# An antibody Fv against a TrmB N-terminal domain

A lone tryptophan sits on the first helix of the target, a transcription regulator TrmB N-terminal domain-containing protein. Around it lies a site of hydrophobic helix faces and charged side chains.

Target sequence: MKDYCAVWTRTLKTLYNLTDNDAKVFNTLCNECEATVESIAELLHKDRSVVQKSIKKLMDHGLVVRDSIVCEKGRYYVYRLPSQTKLRKQVLSRLRTFNQEVKNVLDILNRNT

Starting Fv: VH: QVQLQESGAEVMKPGASVKISCKATGYTFKNYDIEWMKQRPGGGLEYIGEIDPYDGDTYYNEKFKGKATFTADTSSNTAYMQLSSLTSEDSAVYYCARDDGALGYWGQGTTLTVSS VL: DIELTQSPATLSVTPGDSVSLSCRASQSVLFFLHWYQQKSHEPPRLLIKYTSIRESGIPSRFSGSGSGTDFTLSINSVETEDFGMYFCGQLLDLPLTFGGGTKLEIK

All structures and outcomes here come from computation, and none from experiment. Binder residues carry H: (heavy) or L: (light), target residues have no prefix, and numbering is sequential along each chain. Each candidate is built on the reference, the best design so far, and its replacements are kept only if it improves on that design.

In the starting model, H:Asp52, H:Asp55 and H:Asp57 surround Lys86, H:Asp99 pairs with Arg88, and light-chain aromatics cover the tryptophan's helix.

## 1. Heavy positions 30, 31, 54 and 101

Against the target, the form with H:p.Lys30Arg, H:p.Asn31Phe, H:p.Tyr54Arg and H:p.Gly101Tyr is predicted to perform better than the starting design. H:Arg30 reaches Glu34, where lysine had no stable contact. H:Phe31 covers Cys33 and Glu34, which asparagine largely missed. H:Arg54 trades tyrosine's hydrogen bonds to Asp67 and Arg80 for salt bridges to Glu34 and Asp67, despite the like charge of Arg80. Where glycine offered almost nothing, H:Tyr101 nestles against Tyr4, Trp8, Gln84 and Leu87. Charge pairing and added burial plausibly share the credit, and this becomes the reference.

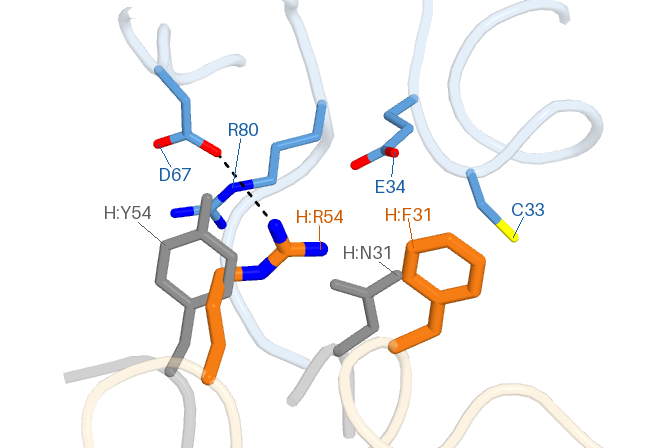
H:p.Tyr54Arg and H:p.Asn31Phe beside Cys33, Glu34, Asp67 and Arg80, with old side chains gray, new ones orange and target residues blue. Here and below, any dashes link polar atoms that lie close in one sampled model; a bond that most other predictions lack is treated as absent in the text.

## 2. Heavy 33, 59 and 99, light 92

Following H:p.Asp33Asn, H:p.Tyr59Phe, H:p.Asp99Glu and L:p.Leu92Tyr, the target is expected to be bound far worse than by the reference. No reliable pose emerges. In the reference, H:Asp33 hydrogen-bonds to Gln84 and Thr85, and H:Asp99 pairs with Arg88. Neutralizing one carboxylate and lengthening the other may upset this network.

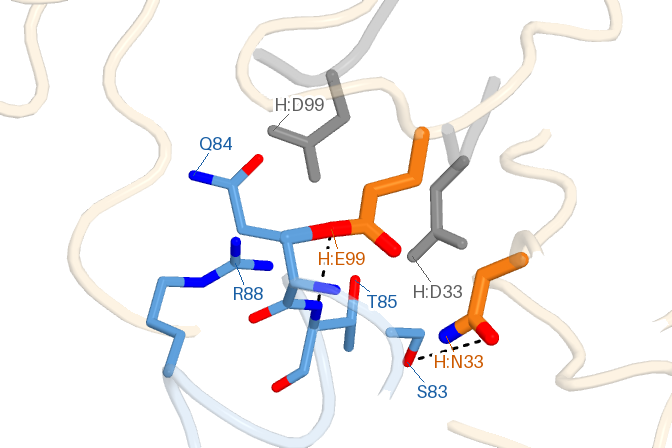
H:p.Asp99Glu and H:p.Asp33Asn near Ser83, Gln84, Thr85 and Arg88.

## 3. Heavy 59 and 101, light 30 and 49

The computed verdict on H:p.Tyr59Trp, H:p.Tyr101Arg, L:p.Leu30Thr and L:p.Lys49Ser is that binding worsens greatly. The complex cannot be modelled with confidence. Serine cannot reproduce the L:Lys49 salt bridge to Asp3, threonine offers Leu95 less hydrocarbon, and arginine probably suits the largely nonpolar niche of H:Tyr101 poorly.

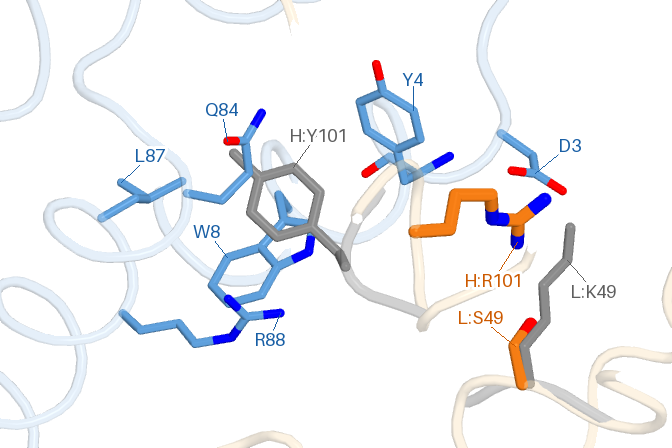
H:p.Tyr101Arg and L:p.Lys49Ser, laid onto the reference pose, near Asp3, Tyr4, Trp8 and Leu87.

## 4. Light 32 and 92

Versus the reference, the L:p.Phe32Glu and L:p.Leu92Met variant is predicted to be a much weaker binder. The original side chains rest on Trp8 and the target's Leu92, respectively. With no trustworthy pose for the new pair, the contacts cannot explain the decline.

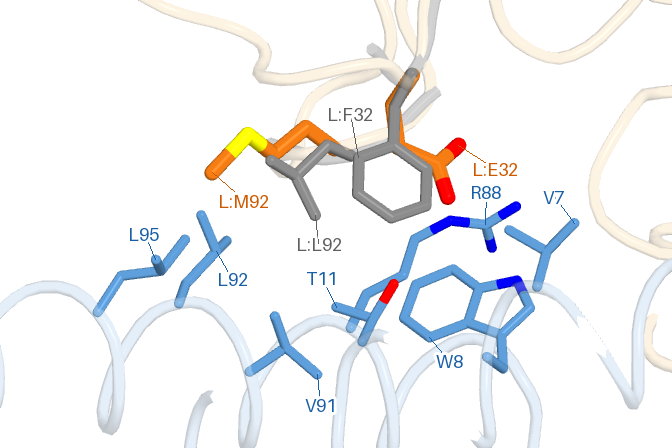
L:p.Leu92Met and L:p.Phe32Glu, laid onto the reference pose, near Trp8, Arg88, Val91 and Leu92.

## 5. Heavy 31 and 101, light 92 and 93

The form with H:p.Phe31Asp, H:p.Tyr101Gly, L:p.Leu92Phe and L:p.Asp93Leu performs far worse than the reference in the model. Its placement is uncertain. Glycine would vacate the niche beside Trp8, and aspartate would put a negative charge where phenylalanine lay against Glu34. The light-chain replacements, both facing Leu92, cannot be judged separately.

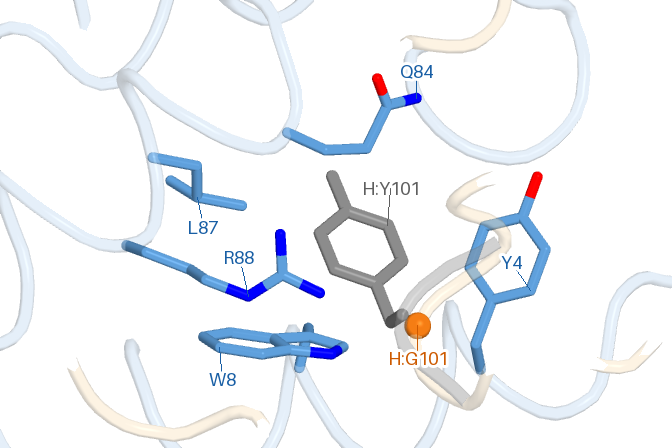
H:p.Tyr101Gly, laid onto the reference pose, near Tyr4, Trp8, Gln84 and Leu87.

## 6. Heavy 54 and 101

After H:p.Arg54Tyr and H:p.Tyr101Ile, the target is predicted to be held far more weakly. No dependable pose results. Tyrosine cannot keep the salt bridges to Glu34 and Asp67, and branched isoleucine may fill the space beside Trp8 less well than a flat ring.

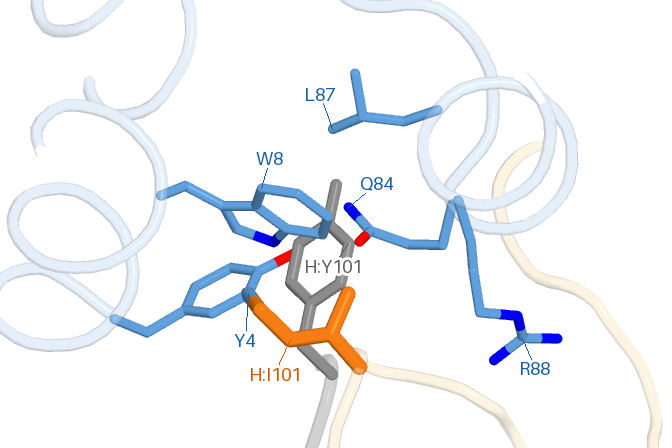
H:p.Tyr101Ile near Tyr4, Trp8, Gln84 and Leu87.

## 7. Heavy 52, 57, 100 and 101

With H:p.Asp52Asn, H:p.Asp57Trp, H:p.Asp100Tyr and H:p.Tyr101Leu, the modelled verdict is sharply worsened binding. H:Asn52 and H:Trp57 both forfeit salt bridges to Lys86, although the tryptophan still leans on it. H:Leu101 keeps Tyr4 and Trp8 but loses Leu87. H:Tyr100 adds contact with Cys30, apparently too little to compensate.

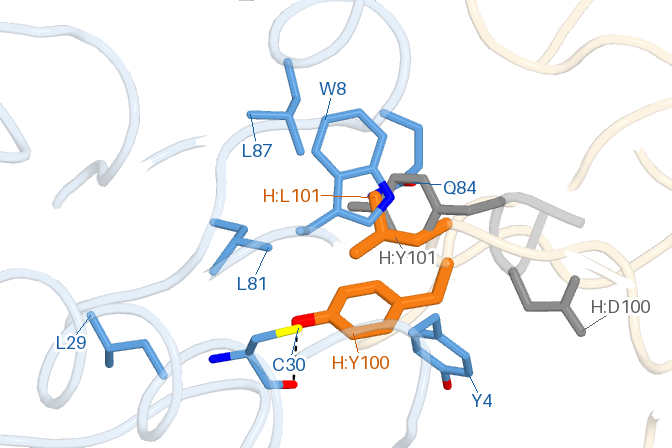
H:p.Tyr101Leu and H:p.Asp100Tyr near Tyr4, Trp8, Cys30 and Leu87.

## 8. Heavy 33, 50, 99 and 101

Beside the reference, the variant with H:p.Asp33Ser, H:p.Glu50Tyr, H:p.Asp99Trp and H:p.Tyr101Glu is expected to be much the weaker binder. The model settles on no clear arrangement. Carboxylates that served Thr85 and Arg88 are removed, while a new one enters the niche by Trp8 and Leu87, where burying charge is probably costly.

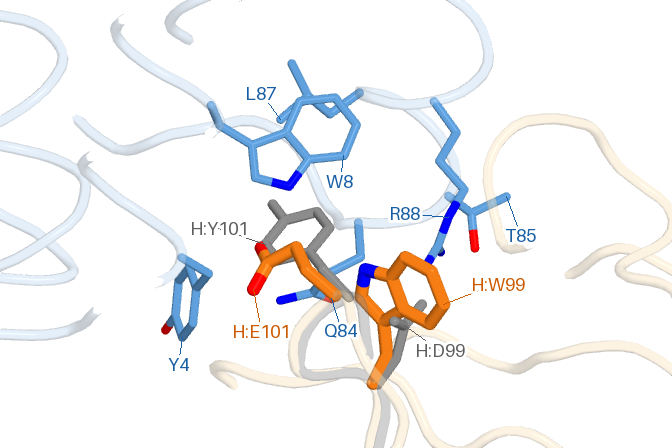
H:p.Tyr101Glu and H:p.Asp99Trp, laid onto the reference pose, near Trp8, Thr85, Leu87 and Arg88.

## 9. Heavy 31 and 59, light 31 and 50

The form with H:p.Phe31Met, H:p.Tyr59Pro, L:p.Phe31Leu and L:p.Tyr50Phe is predicted to perform roughly on a par with the reference, which stays. H:Met31 keeps Cys33 and the backbone bond to Gln84 but leaves Glu34. L:Phe50 covers Tyr4 and Val7 as tyrosine did, L:Leu31 releases Val7, and position H:59 remains marginal. H:Glu35 also loses its bridge to Arg88. These positions appear fairly tolerant.

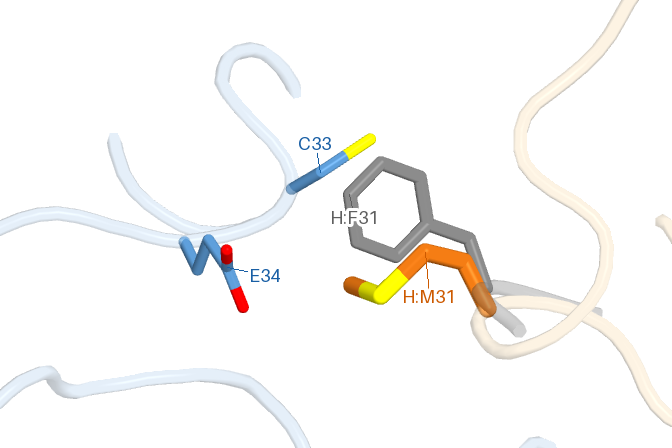
H:p.Phe31Met beside Cys33 and Glu34.

## 10. Heavy 31, 52 and 54, light 32

Following H:p.Phe31Gly, H:p.Asp52His, H:p.Arg54Ser and L:p.Phe32Tyr, the target is expected to be bound far less well. Glycine abandons Cys33 and Glu34, histidine loses the Lys86 bridge, and serine is too short for Glu34 or Asp67. L:Tyr32 still meets Trp8, so the heavy-chain losses are the likelier cause.

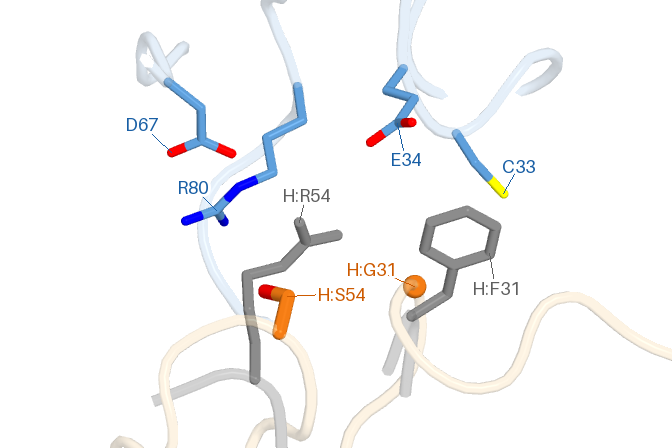
H:p.Arg54Ser and H:p.Phe31Gly near Cys33, Glu34, Asp67 and Arg80.

## 11. Heavy 30 and light 91

The predicted verdict for H:p.Arg30Lys and L:p.Leu91Asn is a steep drop in binding. Lysine only grazes Glu34, where the longer arginine formed a salt bridge. L:Asn91 retains the backbone hydrogen bond to Arg88 and lies against it. The lost bridge may matter, but these modest changes do not fully explain so large a fall.

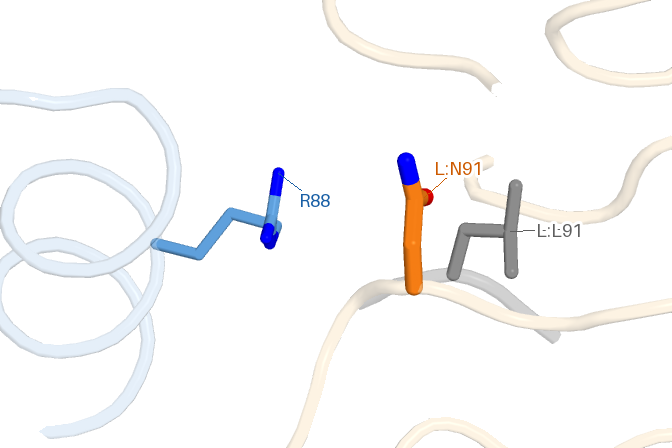
L:p.Leu91Asn beside Arg88.

## 12. Heavy 33, 50 and 54, light 32

Versus the reference, the variant with H:p.Asp33Asn, H:p.Glu50Asn, H:p.Arg54Glu and L:p.Phe32Leu is computed to be a far weaker binder. Its pose is unresolved. H:Glu54 would face Glu34 and Asp67, presumably turning attraction into repulsion, while the hydrogen-bond partners of Thr85 and a ring on Trp8 also change.

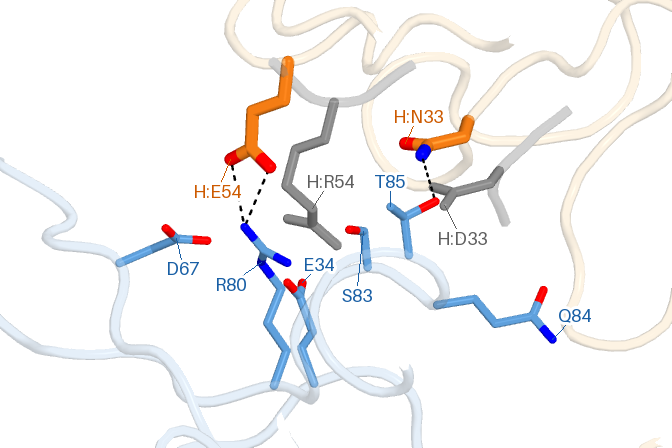
H:p.Arg54Glu and H:p.Asp33Asn near Glu34, Asp67, Arg80 and Thr85.

## 13. Heavy 35 and 99, light 32 and 92

Against the target, the form with H:p.Glu35Leu, H:p.Asp99Lys, L:p.Phe32Met and L:p.Leu92Met is predicted to fare far worse. No convincing complex appears. Both heavy-chain acids pair with Arg88 in the reference, so making one neutral and the other positive probably leaves that arginine in hostile surroundings.

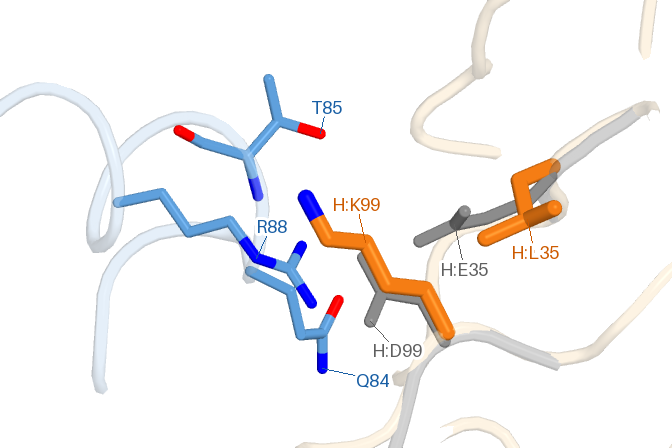
H:p.Asp99Lys and H:p.Glu35Leu, laid onto the reference pose, near Gln84, Thr85 and Arg88.

## 14. Heavy 50 and light 92

After H:p.Glu50Thr and L:p.Leu92Met, the target is expected to be bound better than by the reference. Threonine gives up glutamate's hydrogen bond to Thr85 and scarcely reaches it, while methionine rests on Leu92 as leucine did. Elsewhere, H:Asp33 gains a hydrogen bond to Ser83, and H:Tyr32 one to Lys2. Removing an acid near H:Asp33 may let the loop settle, though neither replacement is isolated. This becomes the reference.

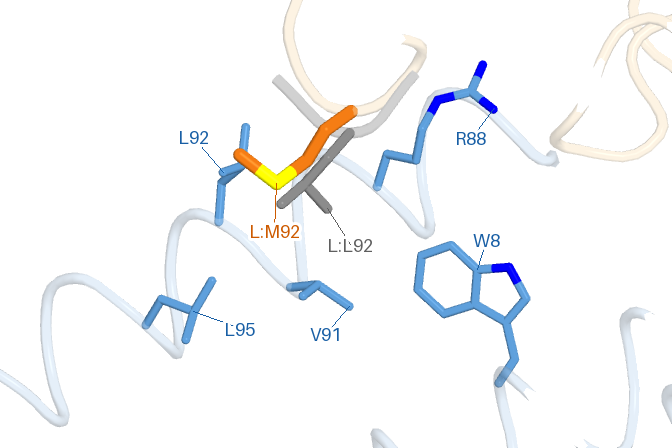
L:p.Leu92Met near Trp8, Arg88, Val91, Leu92 and Leu95.

## 15. Heavy 50, 59 and 100, light 94

For H:p.Thr50Ser, H:p.Tyr59Met, H:p.Asp100Val and L:p.Leu94Arg, the computed verdict is greatly worsened binding. The pose is too uncertain to read. H:Tyr59 now lies on Thr85 and Lys89 in the reference, with L:Leu94 skimming both, and H:Asp100 touches Tyr4. An arginine at L:94 may be repelled by this basic helix.

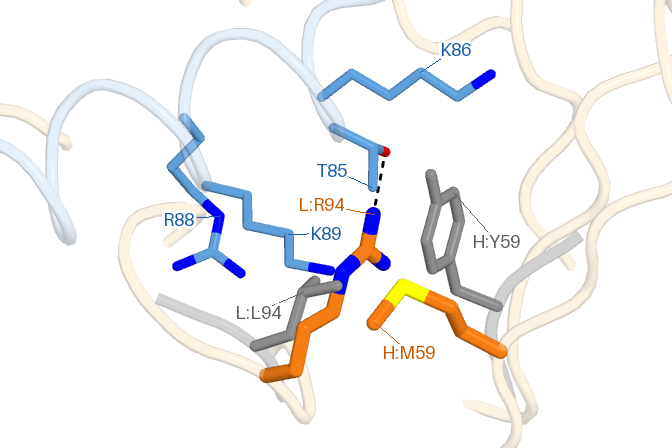
L:p.Leu94Arg and H:p.Tyr59Met near Thr85, Lys86, Arg88 and Lys89.

## 16. Heavy 100, light 31, 32 and 54

Versus the reference, the variant with H:p.Asp100Glu, L:p.Phe31Met, L:p.Phe32Glu and L:p.Arg54Leu is predicted to be the stronger binder. L:Glu32 stays against Trp8 and adds a salt bridge to Arg88. L:Met31 shifts from Val7 to Trp8 while keeping Thr11, and L:Tyr50 gains a hydrogen bond to Trp8. H:Glu100 still touches Tyr4, and position L:54 remains out of contact. The replacements are kept.

L:Glu32 and L:Met92 are the pair that fared badly in candidate 4. Their value evidently depends on context, perhaps on the flexible L:Met31 or the smaller H:Thr50.

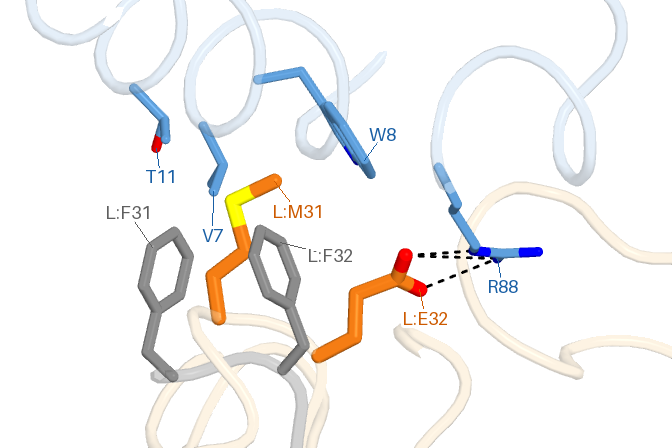
L:p.Phe31Met and L:p.Phe32Glu near Val7, Trp8, Thr11 and Arg88.

## What the target asks of a binder

The best design combines candidates 1, 14 and 16. It has a confidently modelled interface and is predicted to bind far better than the starting Fv.

Best design: VH: QVQLQESGAEVMKPGASVKISCKATGYTFRFYDIEWMKQRPGGGLEYIGTIDPRDGDTYYNEKFKGKATFTADTSSNTAYMQLSSLTSEDSAVYYCARDEYALGYWGQGTTLTVSS VL: DIELTQSPATLSVTPGDSVSLSCRASQSVLMELHWYQQKSHEPPRLLIKYTSILESGIPSRFSGSGSGTDFTLSINSVETEDFGMYFCGQLMDLPLTFGGGTKLEIK

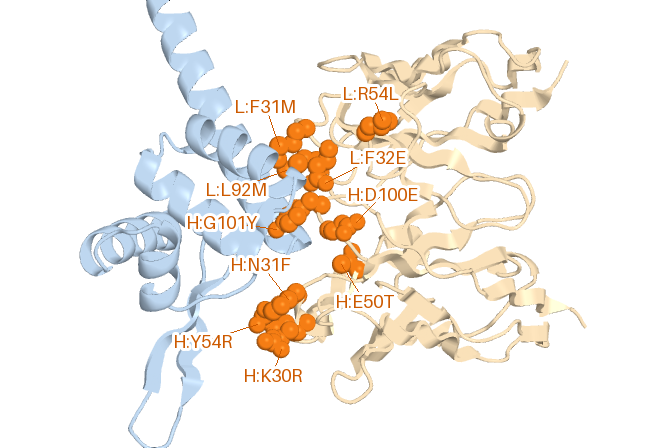
The final complex, with the target pale blue, the binder pale orange and side chains that differ from the start as orange spheres.

Replacements always came in groups, so preferences at single positions are inferences. The predictions favor matched charges: arginines at H:30 and H:54 for Glu34 and Asp67, aspartates at H:52, H:55 and H:57 for Lys86, and L:Lys49 for Asp3. Arg88 suits H:Asp99 and, with suitable neighbors, L:Glu32. H:Asp33 supplies hydrogen bonds along Ser83 to Thr85.

They also favor tyrosine at H:101 between Tyr4, Trp8 and Leu87, and an aromatic ring at L:50. Hydrophobic side chains suit H:31 over Cys33, L:31 by Trp8, L:30 against Leu95, and L:92, where methionine finally spans Trp8, Arg88, Val91 and Leu92.

The modelled outcomes argue against shrinking or charging H:101, neutralizing H:Asp33, stripping acids from Lys86, and placing acids by Glu34 or additional bases by Arg88 and Lys89.